# Side-chain swaps in an antibody against a Streptomycetaceae deaminase-domain protein

Target sequence: MIRIAFKRAIKSRCRYKVGAALVSGNRILAASANLVRNNPTVDFMHATFHAEEAVLRKVSNARGVDIYVARVDGRGRPAMAKPCERCQAALRDAGIRRIYFTVDPVTVGKMLVV

Starting antibody Fv: VH: EVQLVQSGAEVKKPGSSVKVSCKASGGTFNFYAFSWVRQAPGQGLEWMGGIIPFFDGINYAQKFQGRVTITADESTSTAYMELSSLRSEDTAVYYCARDNDPEAMRIGSFLSWGQGTLVTVSS VL: NFMLTQPHSVSESPGKTVTISCTRSSGSIGSSYVYWYQQRPGSAPTTVIYRNSNRPSGVPDRFSGSIDSSSNSASLTISGLKTEDEADYYCQSLDYDTYNVVFGGGTKLTVL

Computed backbone of the complex, before any changes:
Amino acid sequence: MIRIAFKRAIKSRCRYKVGAALVSGNRILAASANLVRNNPTVDFMHATFHAEEAVLRKVSNARGVDIYVARVDGRGRPAMAKPCERCQAALRDAGIRRIYFTVDPVTVGKMLVV
Amino acid sequence: EVQLVQSGAEVKKPGSSVKVSCKASGGTFNFYAFSWVRQAPGQGLEWMGGIIPFFDGINYAQKFQGRVTITADESTSTAYMELSSLRSEDTAVYYCARDNDPEAMRIGSFLSWGQGTLVTVSS
Amino acid sequence: NFMLTQPHSVSESPGKTVTISCTRSSGSIGSSYVYWYQQRPGSAPTTVIYRNSNRPSGVPDRFSGSIDSSSNSASLTISGLKTEDEADYYCQSLDYDTYNVVFGGGTKLTVL
Repeated sequence: MIRIAFKRAIKSRCRYKVGAALVSGNRILAASANLVRNNPTVDFMHATFHAEEAVLRKVSNARGVDIYVARVDGRGRPAMAKPCERCQAALRDAGIRRIYFTVDPVTVGKMLVV
Repeated sequence: EVQLVQSGAEVKKPGSSVKVSCKASGGTFNFYAFSWVRQAPGQGLEWMGGIIPFFDGINYAQKFQGRVTITADESTSTAYMELSSLRSEDTAVYYCARDNDPEAMRIGSFLSWGQGTLVTVSS
Repeated sequence: NFMLTQPHSVSESPGKTVTISCTRSSGSIGSSYVYWYQQRPGSAPTTVIYRNSNRPSGVPDRFSGSIDSSSNSASLTISGLKTEDEADYYCQSLDYDTYNVVFGGGTKLTVL
């Protein structure tokens, strides 16, 4: 499951390559990478959609679903992908149950969304 | 409570391979990091490697690189360690260990231990 | 990898306090969590301290863990020693340069 998020992170066009996947049981509901924003009034240095937000846009209902977030560094290795507070709030509002995220090659973080 | 139940003792000849199993109960198997640690008679603990099955993240100790294979089978909630090209120095008790960290799956975090599997390598 | 050095053995009387040291050879002791394991003869290890100073459920509060940056070491302290505390004790930490788990050499605690 996190392998799908990782594969999407590799394909990101952003400097920080992040991928996300929504999963219910053993079924992948959606997957996305972080994206460059299309709004011409936005500062492009800060104009990215987080992978978490992008993947939520792909489903109509994420209540009780788990989200998996992966980041890759320049060597293709797992790196810190803990969602920021804004994304945590968006995931909470969507009803996400748990967040799993890469920390480093030997550690995966996990948290309940409360 | 989490239980890690390992396969039974084995007697092996030099040059052969051994595959030890570790069946986990309690919690979702993929959401924990598993490690293999061995202990030769009268010696200390030695880490061999670990796996996060959910991530398919595998790290081997340098000493065992090329001889050890660590795998996991989600469908049976079982972790495996296979050690090849066995020598008499590989005679040891082999332990699996698992984390229980509520905040992370950490390979270097051993909160639960299997009962151990004695592997004896003799001619 | 760095090394973790423990005294080979320590002894103390029932009811007293013992401290087992774990000194890291290179890099900071504070850069990684330290874990402590108890192993009675013929038994599998059990965890008595995780992440420097936390006790798993069922481990008595007379077991405590600490970090000392000045000596680059971790310590396991056992107060109110009981004869059942007689065991081998291992410290362990992760080397973040190699992603290898490093154990200390172990300390045999004798309760006289």

The target is a CMP/dCMP-type deaminase domain-containing protein from Streptomycetaceae. The starting antibody covers target Pro105 through Lys110, a loop and strand, along with nearby Ile2, Arg3, Tyr68, Pro78 and Tyr100. Numbering is sequential along each chain. However plausible they look, all structures and binding effects here are predictions, not measurements.

## Heavy-chain alanine 104 to tryptophan

What does a much larger side chain do here? Predicted affinity is about unchanged, so alanine stays. Alanine grazes the target strand, whereas tryptophan rests against target Val103, Thr107 and Gly109, without evident benefit.

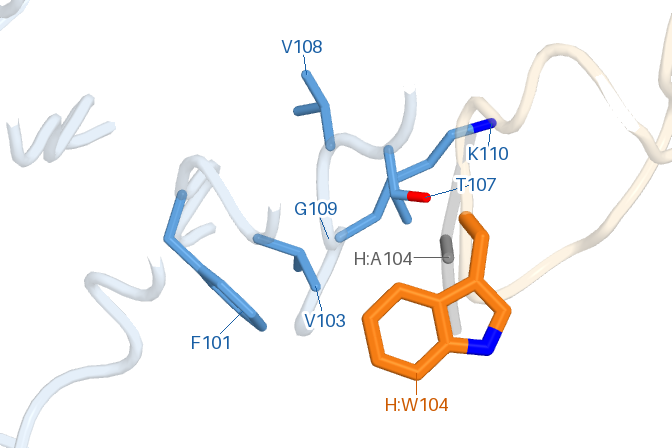
Heavy-chain alanine 104 (gray) to tryptophan (orange), with target residues including Val103, Thr107 and Gly109 in blue. Only one of the repeated predictions is pictured each time, with dashes for its possible hydrogen bonds; some don't hold up in repeat predictions, and the text doesn't count them.

## Heavy-chain tyrosine 32 to tryptophan, light-chain tyrosine 96 to leucine

What happens when two peripheral tyrosines change? Computed binding goes down, and the candidate cannot be placed reliably. Heavy-chain Tyr32 only brushes target Lys110, as light-chain Tyr96 does target Asp104, so their contacts do not explain the loss.

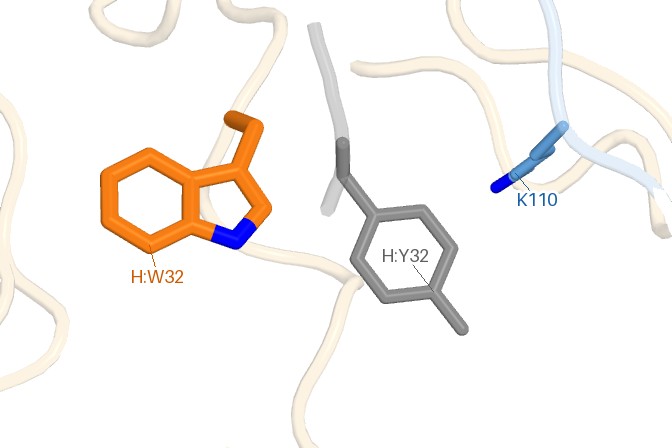
Heavy-chain tyrosine 32 to tryptophan, overlaid on the earlier pose beside target Lys110.

## Heavy-chain phenylalanine 31 to aspartate and methionine 105 to proline

How do aspartate and proline fare together? Predicted affinity decreases, with no dependable pose. Both original residues touch target Tyr100, and the methionine's backbone hydrogen-bonds to target Val108. Charge beside an aromatic ring or proline's missing amide hydrogen could be responsible.

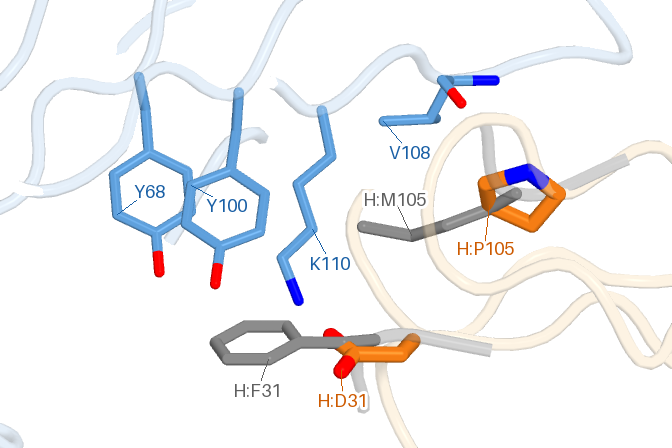
Heavy-chain phenylalanine 31 to aspartate and methionine 105 to proline, near target Tyr100, Val108 and Lys110.

## Heavy-chain phenylalanine 54 to valine

What follows from trading this ring for valine? Predicted affinity increases, making this the best design so far. Phenylalanine lies against target Ile2, Tyr68 and Tyr100. Valine keeps the Ile2 contact and adds a backbone-to-backbone hydrogen bond with target Arg3, perhaps because a smaller side chain lets the loop approach more closely.

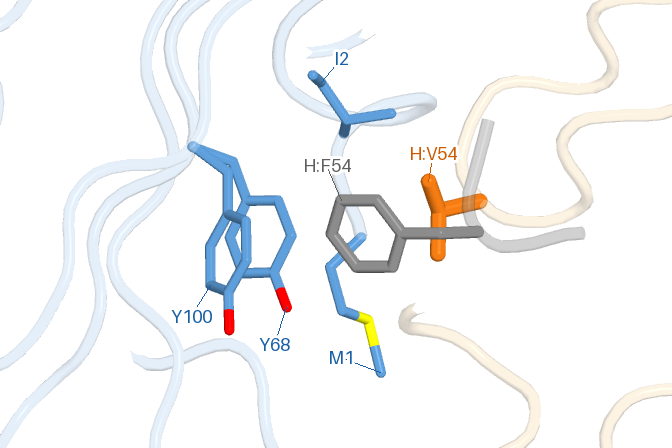
Heavy-chain phenylalanine 54 to valine, with target Ile2, Tyr68 and Tyr100.

## Light-chain tyrosine 99 to isoleucine

How does isoleucine compare with tyrosine here? The candidate is less likely to bind, by the model, and its placement is uncertain. Tyrosine spans target Arg77, Pro105 and Val106, a surface probably too broad for isoleucine.

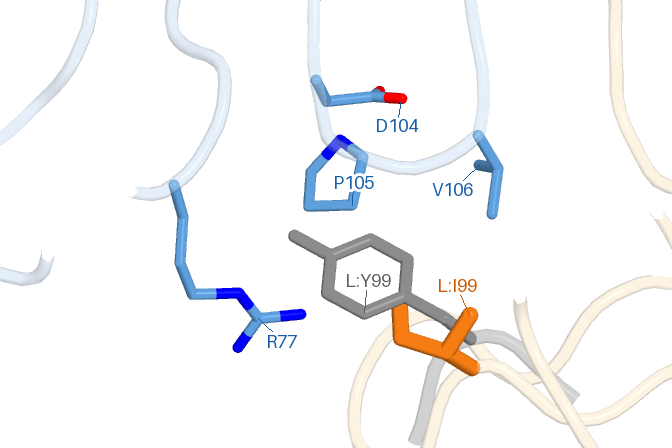
Light-chain tyrosine 99 to isoleucine, overlaid on the earlier pose near target Arg77, Pro105 and Val106.

## Heavy-chain proline 53 to glycine, light-chain tyrosine 99 to valine

What comes of shrinking both residues? Computed binding goes down. Of the tyrosine's partners, valine retains only target Val106. The antibody shifts, and heavy-chain Phe55 loses target Ile2 and Val108. The missing aromatic ring may matter again, although glycine could also loosen its loop.

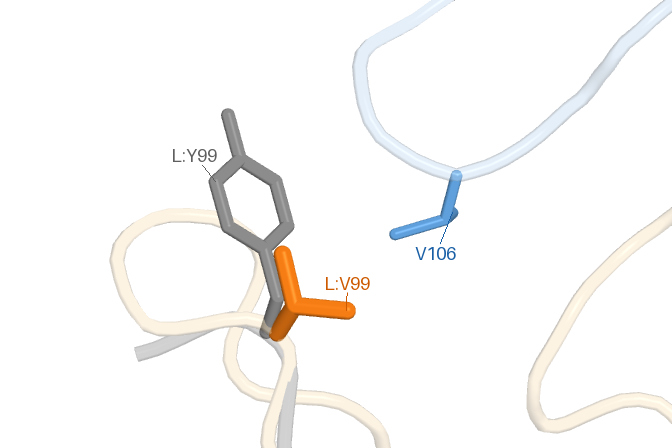
Light-chain tyrosine 99 to valine beside target Val106, with the earlier antibody overlaid on the new pose.

## Heavy-chain phenylalanine 31 to leucine and glutamate 103 to arginine

What do a smaller hydrophobe and a charge reversal bring? Computed binding goes up, and both swaps are carried forward. Leucine keeps the contact with target Tyr100 and adds target Arg98, while arginine preserves glutamate's backbone hydrogen bond with target Lys110. Neither swap can be credited alone.

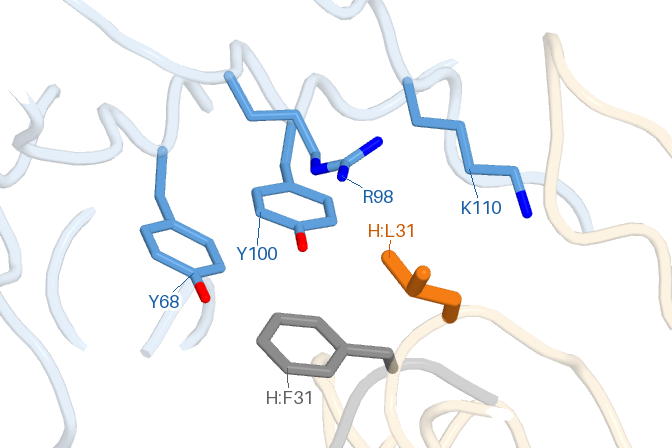
Heavy-chain phenylalanine 31 to leucine, with target Arg98, Tyr100 and Lys110.

## Heavy-chain arginine 103 to valine and isoleucine 107 to threonine

How does CDR-H3 respond to these two swaps? Predicted affinity decreases sharply, and no reliable pose emerges. The arginine and isoleucine pair with the target backbone at Lys110 and Val106, respectively, so changing both may unsettle the two ends of that pairing.

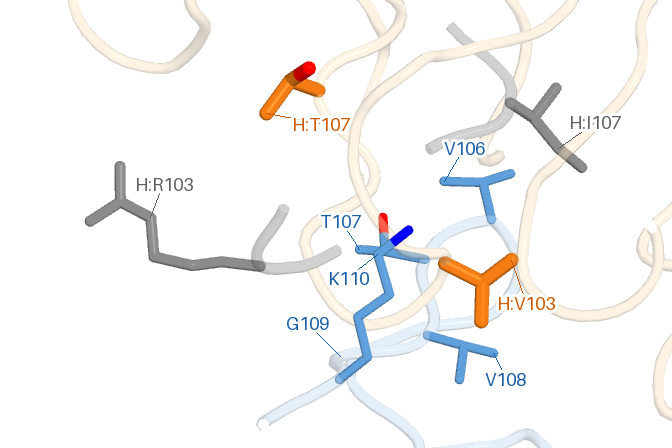
Heavy-chain arginine 103 to valine and isoleucine 107 to threonine, overlaid on the earlier pose along target Val106 to Lys110.

## Heavy-chain isoleucine 52 to threonine

What does a hydroxyl do at this CDR-H2 position? The candidate is far less likely to bind, by the model, and has no trustworthy pose. Isoleucine nestles against target Val106, Thr107 and Val108, and the smaller, more polar threonine probably covers this largely nonpolar patch poorly.

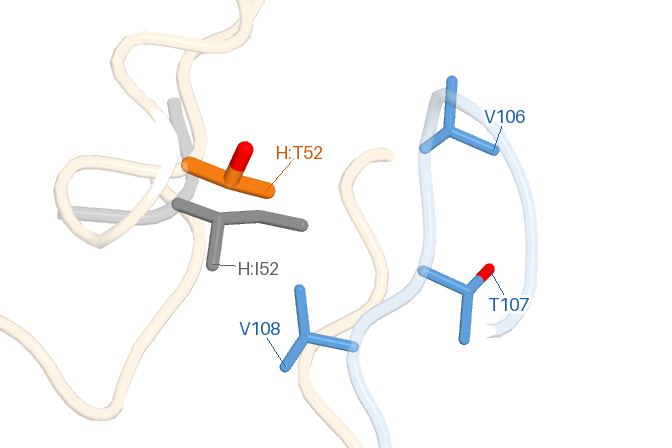
Heavy-chain isoleucine 52 to threonine, with target Val106, Thr107 and Val108.

## Heavy-chain isoleucine 107 to threonine

What does this swap do alone? Predicted affinity decreases, though less than when paired with heavy-chain Val103. Threonine keeps isoleucine's contacts with target Val106 and adds a hydrogen bond to its backbone. That bond apparently does not repay the loss of nonpolar surface.

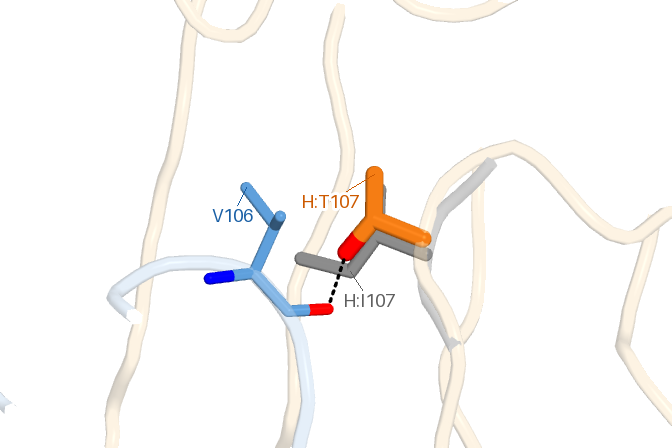
Heavy-chain isoleucine 107 to threonine, beside target Val106.

## Heavy-chain isoleucine 107 to leucine

How does an isomer of isoleucine perform? Computed binding goes down steeply. The contacts with target Val106 persist, but others disappear, including that of heavy-chain Ile52 with target Thr107. Since threonine costs less, branching next to the backbone, which leucine lacks, may matter more here than hydrophobicity.

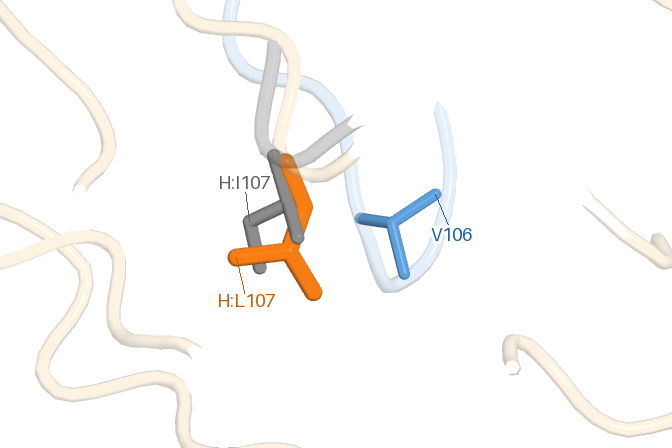
Heavy-chain isoleucine 107 to leucine, beside target Val106.

## Heavy-chain isoleucine 52 to valine

What is the effect of removing one carbon? Predicted affinity decreases greatly, and the model finds no convincing pose. Valine is nonpolar yet suffers like threonine, suggesting that isoleucine's full reach toward target Val106, Thr107 and Val108 matters.

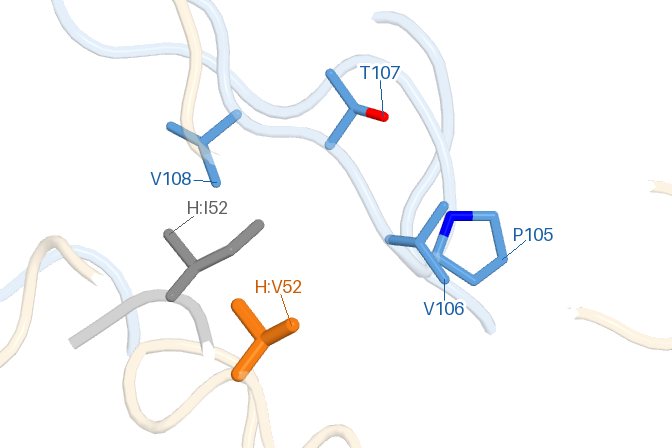
Heavy-chain isoleucine 52 to valine, with target Pro105 to Val108.

## Heavy-chain glycine 57 to methionine

What happens when glycine gives way to a long side chain? The candidate is more likely to bind, by the model, and becomes the best design so far. Glycine makes no lasting contact, whereas methionine reaches target Pro78, Pro105 and Val108, apparently filling a nonpolar hollow. Heavy-chain Phe55 meanwhile leaves target Pro78 and gains Tyr68 and Val69.

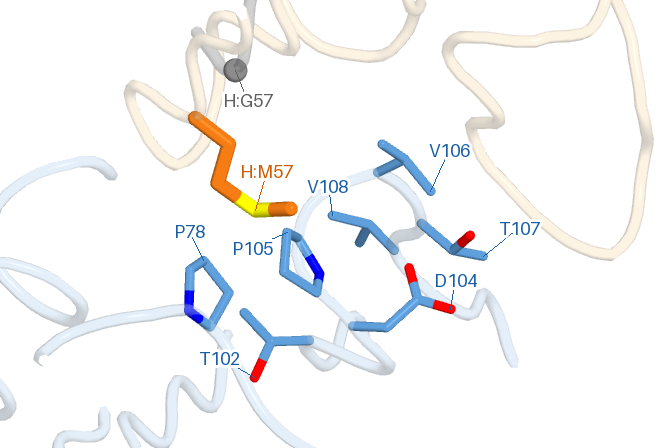
Heavy-chain glycine 57 to methionine, with target Pro78, Pro105 and Val108.

## Heavy-chain methionine 57 to valine and asparagine 59 to methionine

What if methionine sits two positions along, with valine in its place? Computed binding goes down markedly. Valine only skims target Pro105 and Val108 and misses Pro78. The new methionine touches target Val106 but gives up asparagine's hydrogen bond to the target Pro105 backbone. Either loss could contribute.

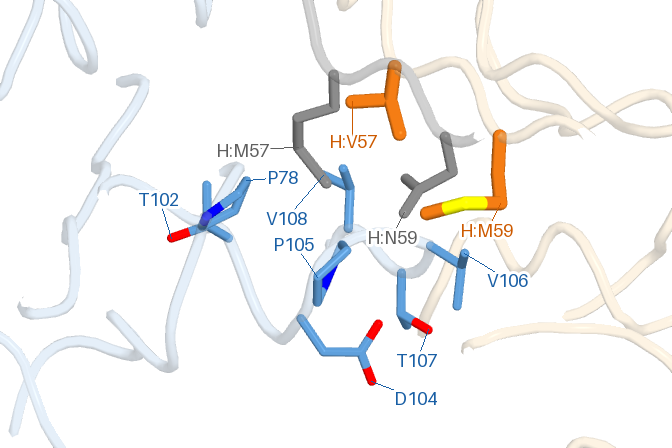
Heavy-chain methionine 57 to valine and asparagine 59 to methionine, near target Pro78, Pro105, Val106 and Val108.

## Heavy-chain methionine 57 to arginine

How does another long side chain compare? Predicted affinity decreases by a wide margin. Of methionine's three partners, arginine keeps only target Pro78, and heavy-chain Phe55 loses target Tyr68, Val69 and Ala70. A charged tip probably suits this nonpolar hollow poorly.

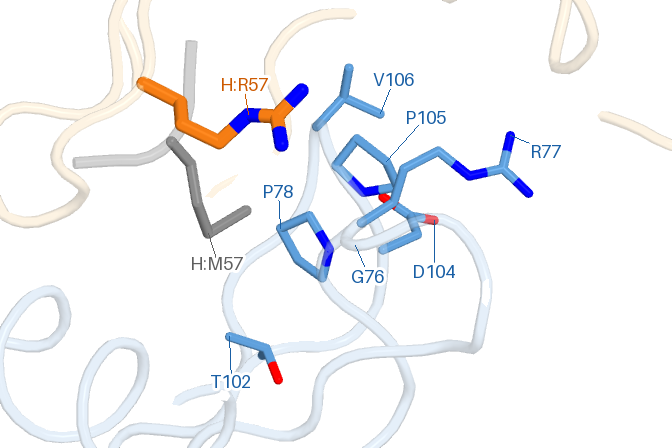
Heavy-chain methionine 57 to arginine, with target Arg77, Pro78 and Pro105.

## Heavy-chain isoleucine 52 to tryptophan

What does extra bulk do here? Computed binding goes down heavily, leaving the pose unresolved. Isoleucine now sits against target Thr107 and Val108, where tryptophan may lack room. With smaller residues also disfavored, the fit appears to be tight.

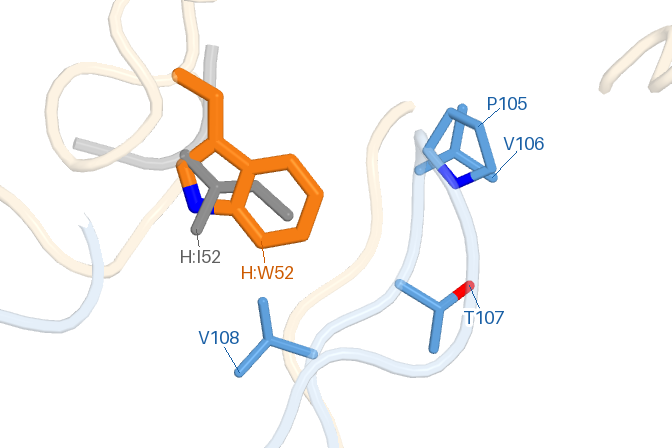
Heavy-chain isoleucine 52 to tryptophan, with target Pro105 to Val108.

## Heavy-chain proline 53 to aspartate

What does a negative charge bring to this loop? The candidate is less likely to bind, by the model. Proline hardly meets target Arg3, while aspartate forms a salt bridge with it. Losing proline's rigidity may cost more than the bridge returns.

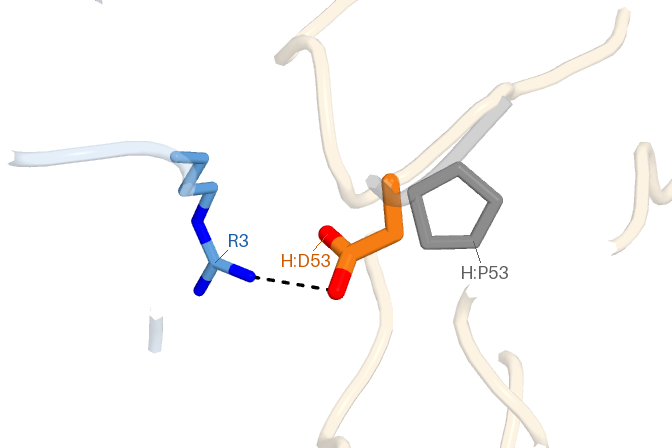
Heavy-chain proline 53 to aspartate, beside target Arg3.

## The design with heavy-chain Leu31, Val54, Met57 and Arg103

The best design overall carries four heavy-chain swaps: phenylalanine 31 to leucine, phenylalanine 54 to valine, glycine 57 to methionine and glutamate 103 to arginine. Its predicted affinity is far above that of the start, and its interface is modelled with confidence.

Final sequence: VH: EVQLVQSGAEVKKPGSSVKVSCKASGGTFNLYAFSWVRQAPGQGLEWMGGIIPVFDMINYAQKFQGRVTITADESTSTAYMELSSLRSEDTAVYYCARDNDPRAMRIGSFLSWGQGTLVTVSS VL: NFMLTQPHSVSESPGKTVTISCTRSSGSIGSSYVYWYQQRPGSAPTTVIYRNSNRPSGVPDRFSGSIDSSSNSASLTISGLKTEDEADYYCQSLDYDTYNVVFGGGTKLTVL

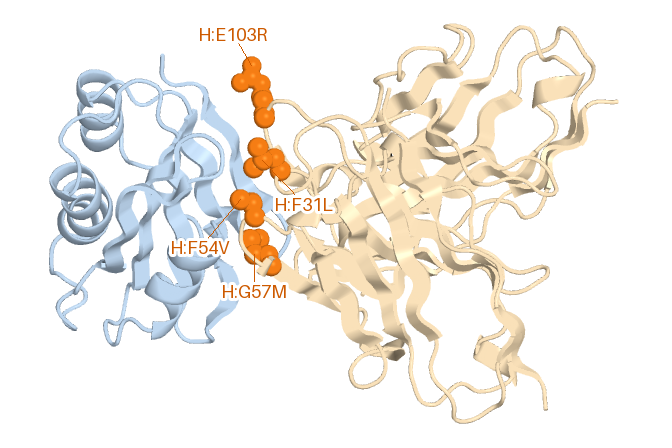
The whole final complex, with the target pale blue, the antibody pale orange and the side chains that differ from the start as orange spheres.

## What this target wants from a binder

The predictions favor backbone pairing surrounded by closely fitted nonpolar side chains. Heavy-chain Arg103, Met105 and Ile107 pair with target Lys110, Val108 and Val106. Around them, the preferred heavy-chain residues are isoleucine at 52 and 107, a compact valine at 54 and a long, uncharged methionine at 57. Heavy-chain Leu31 and Phe55 cover target Tyr100, and light-chain 99 does best with tyrosine's broad ring over target Pro105 and Val106.

The predictions disfavor resizing or reshaping either isoleucine, putting arginine at heavy-chain 57, replacing heavy-chain Pro53 and shrinking light-chain Tyr99. Valine at heavy-chain 57 or 103 and proline at heavy-chain 105 are also suspect, though each appears only in a pair of swaps. An added contact, hydrogen bond or salt bridge does not guarantee higher predicted affinity.